# Minibinder mutations against an AMMECR1 domain-containing protein

Target, an AMMECR1 domain-containing protein from the FCB group: MILDHHVKQELLRTVRSYLSYKLGISDTKPVLSENPLYNQKTGIFVTLHKNQDLRGCIGHIIGHLPLKEALFEMAEAAAFSDPRFPPLSRNELQDISIEISILSELIPVDSIEKIIPGKHGVVLKQGFRQAVFLPQVAPEQGWDRDEMLSHLSMKAGLNPRAYLDKNTEFFVFTADVFSEEDDHE

Starting binder: MKKKVHVFNAYRKDPKDGLYWIPAAHAVDFKDYSKEAIKRIEKFIEDNKDDLEQAFLEEIEID

All structures and changes in binding were computed, not measured.

## The central loop and its neighbours

Step 1 made P23N, A24Q and F44W. Binder Pro23 and Ala24 had grazed target residues including Cys57 and Arg84, while Phe44 rested on target Pro83. Against the starting design, predicted binding was equivalent, and the mutations were dropped. Asn23 and Gln24 remained marginal and Trp44 still met Pro83, so the larger side chains apparently added little.

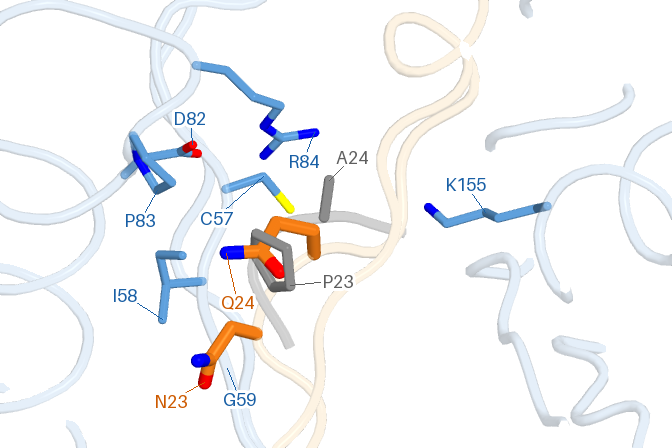
A24Q and P23N near target Cys57, Arg84 and Lys155, with old side chains gray, new ones orange and target residues blue. Only one of the repeated predictions is pictured each time, with dashes for its possible hydrogen bonds; the text follows the consensus of the predictions, so the two can differ.

Step 2 combined Y11I, D17G and E58K. Binder Tyr11 had packed on target Gln130 and hydrogen-bonded to the Phe128 and Gln130 backbone; Asp17 and Glu58 had no steady contacts. According to the structural model, binding increased, and all three were carried forward. Ile11 kept only the packing, Gly17 made no lasting contact, and Lys58 brushed target Gly157. These contacts did not explain the gain.

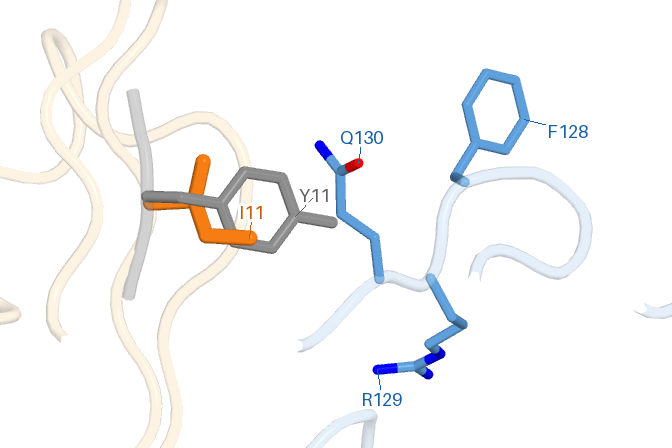
Y11I beside target Phe128, Arg129 and Gln130.

Step 3 tried F30Y and I60M. Binder Phe30 had packed against target Phe133, His151, Met154 and Lys155, and Ile60 against Met154. The computed outcome was strongly negative for binding, and both were discarded. No reliable pose emerged. A hydroxyl may have been costly in Phe30's largely nonpolar niche, though I60M could also have been responsible.

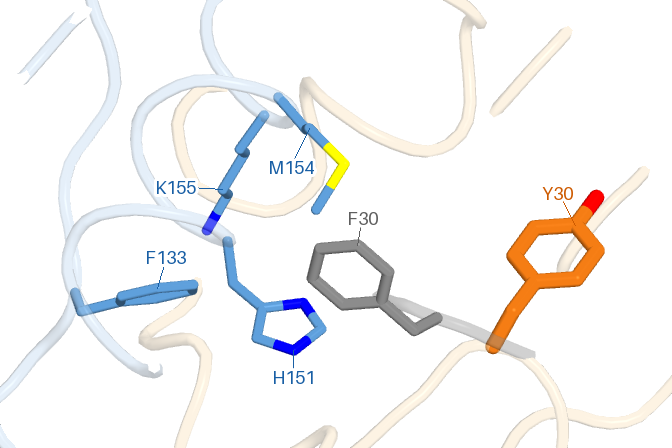
F30Y with target Phe133, His151, Met154 and Lys155.

Step 4 introduced Y20H, D29Y and F56L. Binder Tyr20 had lain on target His60, Asp29 had formed salt bridges with Arg84 and Lys155, and Phe56 had covered Ala156 and Gly157. Compared with the best design so far, predicted binding was weaker, so none was kept. His20 lost contact and Leu56 only skimmed the surface. Tyr29 packed on target Trp143, His151 and Lys155, probably a poor exchange for a carboxylate between two positive charges.

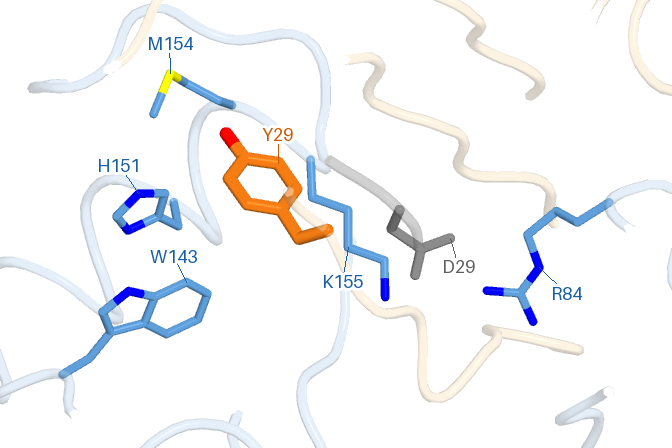
D29Y among target Arg84, Trp143, His151 and Lys155.

## The strands and flanking contacts

Step 5 paired W21F with the reversions G17D and K58E. Binder Trp21 had packed on target Ile58, Lys58 had brushed Gly157, and Gly17 had no steady partner. The model predicted decreased binding, and the set was dropped. Phe21 and Glu58 held no contacts, while Asp17 grazed target His64. The smaller ring or the restored negative charges could have accounted for the loss.

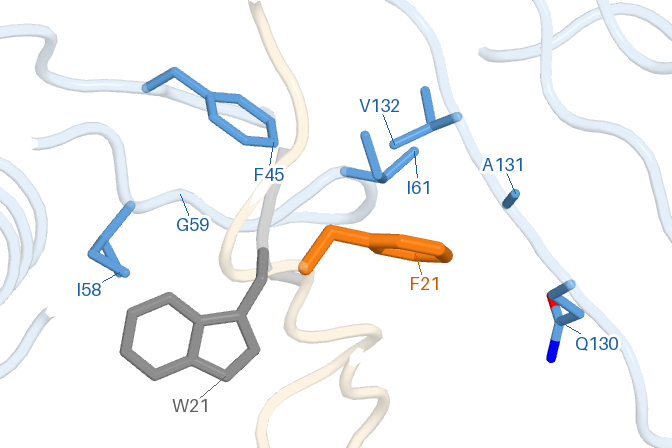
W21F with target Phe45, Ile58, Ile61 and Val132.

Step 6 made I22Y and P23G. Binder Ile22 had packed on target Val132, and Pro23 had lightly touched Cys57 and Arg84. The computed outcome was positive for binding, and this became the best design so far. Tyr22 lay against target Ile58 and Pro83, and the Gly23 backbone hydrogen-bonded to Lys155. Elsewhere, binder Asp14 bonded to target His60, although near the like-charged Glu73, and binder Lys16 reached target Leu65. Glycine's flexibility may have let the strand settle differently.

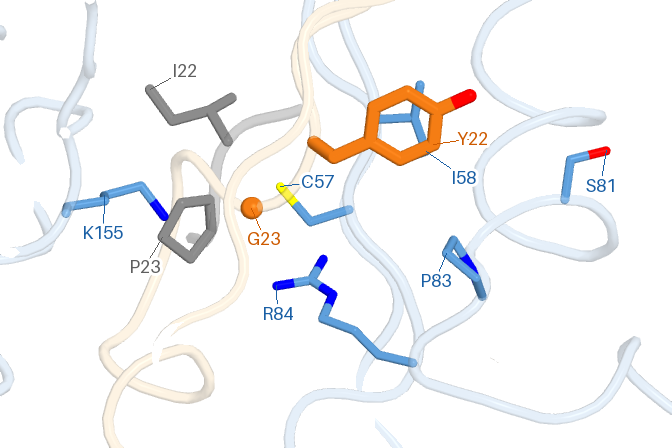
I22Y and P23G near target Ile58, Pro83 and Lys155, with the old binder overlaid on the new pose.

Step 7 combined A27I, F56Y and I62R. Binder Ala27 had sat against target Gln141 and Trp143, Phe56 against Ala156 and Gly157, and Ile62 against Met154. Predicted binding was far weaker than for the best design so far, and all were rejected. The complex could not be placed with confidence. Crowding at position 27 or a charge beside target Met154 were possible causes.

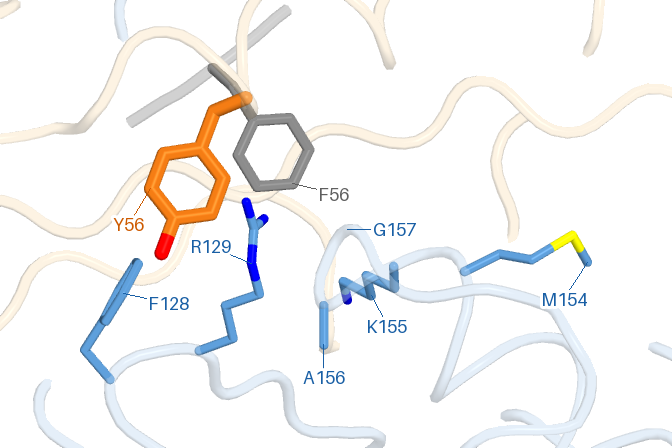
F56Y near target Arg129, Ala156 and Gly157.

Step 8 tested I11K and I62V. Binder Ile11 had just reached target Gln130, while Ile62 packed on Met154. In the model, binding fell sharply, and neither was retained. Lys11 and Val62 packed on those same partners, offering no local explanation. Further away, binder Asp14 and Lys16 lost target His60 and Leu65, suggesting a shifted pose.

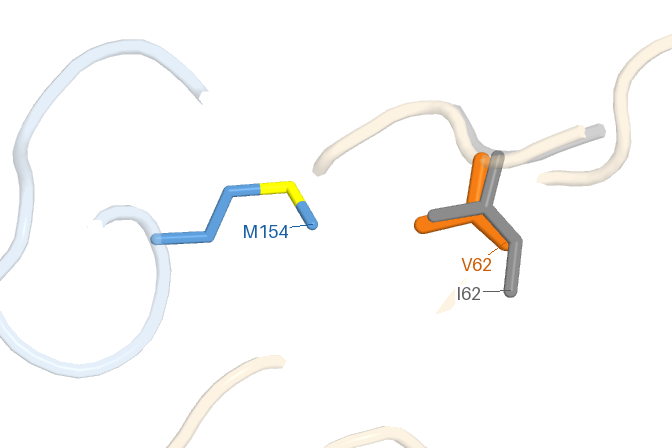
I62V beside target Met154.

Step 9 made F8A, Y20F and Q54E. Binder Phe8 had packed on target Pro83 and Arg84. Tyr20 had contacted target Ile58 and Met74 and hydrogen-bonded to Glu73, while binder Gln54 had touched Arg129 and bonded to the Gln130 backbone. The computed effect on binding was strongly negative, and the set was discarded. Ala8 lost the packing, and Phe20, lacking a hydroxyl, moved to target His60 and His64. A new salt bridge from Glu54 to target Arg129 apparently could not compensate.

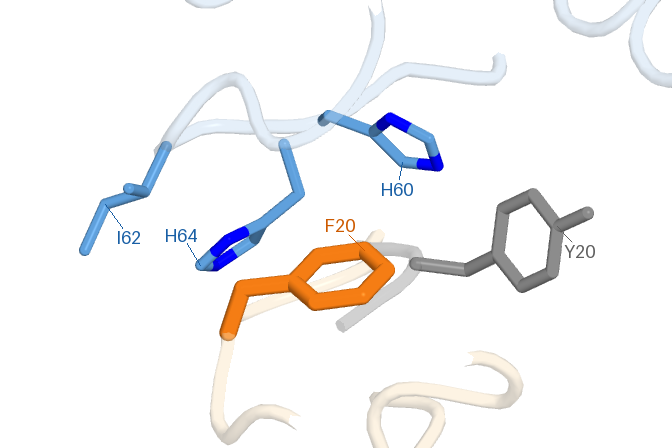
Y20F near target His60, Ile62 and His64, with the old binder overlaid on the new pose.

## The helix and adjoining surfaces

Step 10 introduced F8M, R40F and I62K. Binder Phe8 had rested on target Pro83 and Arg84, and Ile62 on Met154. Arg40 had hydrogen-bonded to the target backbone at Pro83 and Arg84 and packed on Pro83, Phe85 and Pro86. Against the best design so far, predicted binding was much weaker, so none was kept. No dependable pose was found. Phenylalanine's inability to supply arginine's hydrogen bonds may have contributed.

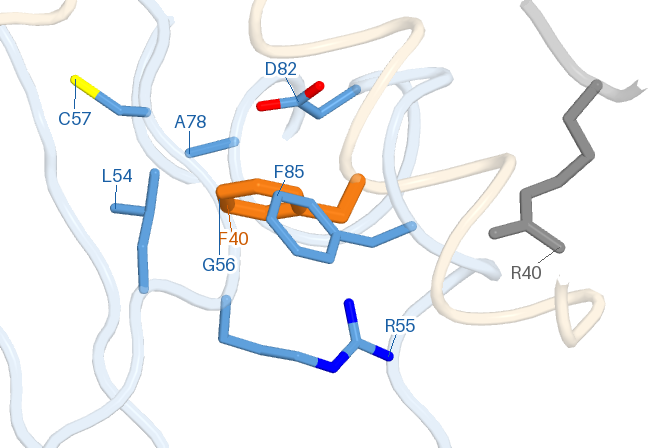
R40F near target Leu54, Cys57, Asp82 and Phe85, with the variant overlaid on the earlier design's pose.

Step 11 tried Y22D and I60S. Binder Tyr22 had packed on target Ile58 and Pro83, and binder Ile60 on Met154. According to the model, binding decreased greatly, and both were dropped. The pose was uncertain, perhaps because small polar groups replaced side chains that had covered nonpolar surface.

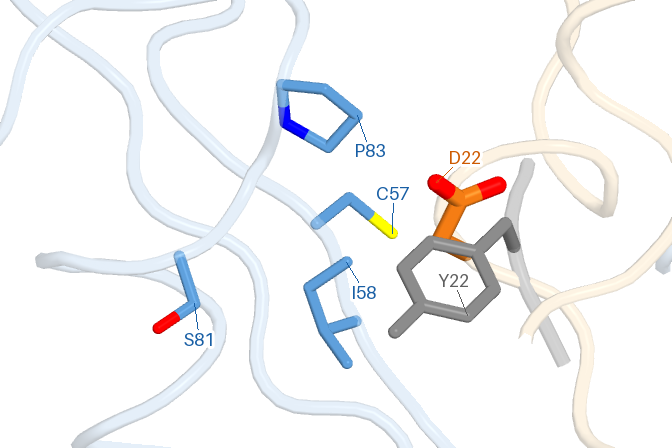
Y22D beside target Cys57, Ile58, Ser81 and Pro83.

Step 12 combined Y22W, R40L and F56Y. Binder Tyr22 had met target Ile58 and Pro83, Arg40 had gripped the loop from Pro83 to Pro86, and Phe56 had covered Ala156 and Gly157. The computed outcome was heavily negative for binding, and all were rejected. Tyr56 added hydrogen bonds to the target backbone from Lys155 to Gly157, but Trp22 and Leu40 made only glancing contacts. Those losses probably outweighed the new bonds.

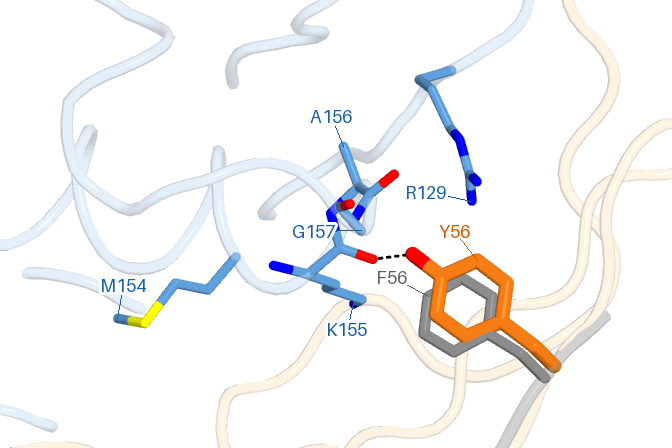
F56Y with target Lys155, Ala156 and Gly157.

## The central loop and nearby strands

Step 13 made A24R, D29N and I41A. Binder Ala24 had packed on target Phe45 and Val132 and shared a backbone hydrogen bond with Leu134. Asp29 had bridged target Arg84 and Lys155, and Ile41 had packed on Pro83 and Arg84. Predicted binding was far weaker than for the best design so far, and none was retained. Arg24 sat beside the like-charged target Arg84, Asn29 lost the salt bridges, and Ala41 scarcely reached Pro83. Each plausibly hurt.

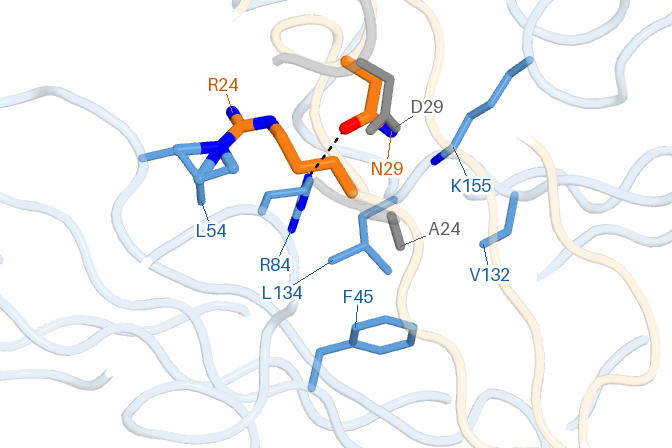
A24R and D29N among target Phe45, Arg84, Leu134 and Lys155.

Step 14 tested L19F, A25M and I60V. Binder Leu19 had grazed target Gly59 and His60, Ala25 had packed on Leu134, and binder Ile60 on Met154. The model predicted increased binding, and all three were carried forward. Met25 reached target Leu54, Cys57, Leu134, Gln136 and Val137, while Phe19 stayed peripheral and Val60 lost contact. Binder Lys16 also gained a salt bridge to target Glu73. Methionine filling a mostly nonpolar pocket was a likely contributor, though it was never tested alone.

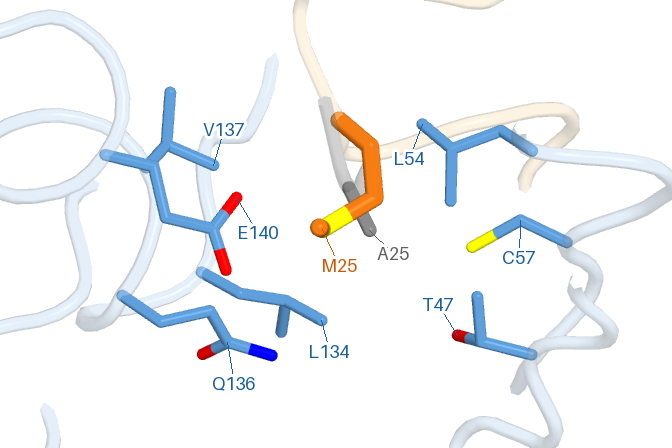
A25M among target Leu54, Cys57, Leu134 and Val137.

Step 15 introduced Y20E, Y33F and I62M. Binder Tyr20 had packed on target Ile58, Glu73 and Met74 and hydrogen-bonded to Glu73; Tyr33 had lain on Arg84, and Ile62 on Met154. The computed outcome was strongly negative for binding, and the set was dropped. Phe33 kept its contact, but Glu20 retained only target Met74 and Met62 merely brushed His151. Lost packing and repulsion from target Glu73 were plausible causes.

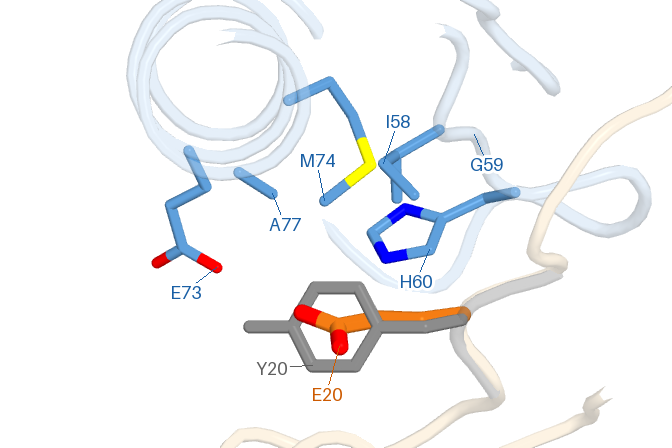
Y20E near target Ile58, Glu73 and Met74.

## What the target wants

The best design overall came from step 14 and was predicted to bind far better than the start. It carried Y11I, D17G, L19F, I22Y, P23G, A25M, E58K and I60V.

Final binder: MKKKVHVFNAIRKDPKGGFYWYGAMHAVDFKDYSKEAIKRIEKFIEDNKDDLEQAFLKEVEID

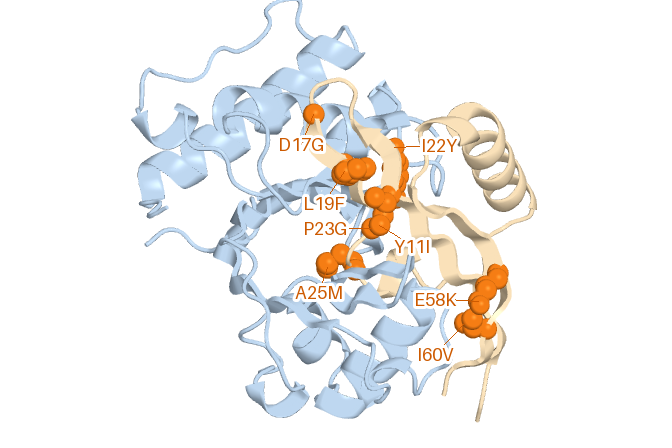
The final complex, target pale blue and binder pale orange, with side chains changed from the start as orange spheres.

Because mutations came in groups, individual preferences remained inferences. The predictions favored binder Tyr20 at target Glu73 and Met74, Trp21 against Phe45 and Val132, and Tyr22 over Ile58 and Pro83. In the binder's loop, they favored small residues at 23 and 24, a long nonpolar side chain at 25, and Asp29 between target Arg84 and Lys155.

Around target Pro83 to Pro86, the predictions favored binder Arg40 for backbone hydrogen bonds, supported by packing from Phe8 and Ile41. Along target Met154 to Gly157, they favored nonpolar binder Phe30, Phe56 and Ile62. They disfavored combinations that neutralized position 29, removed the arginine at 40, replaced the residues at 20 or 62, or set like charges beside target Glu73 or Arg84.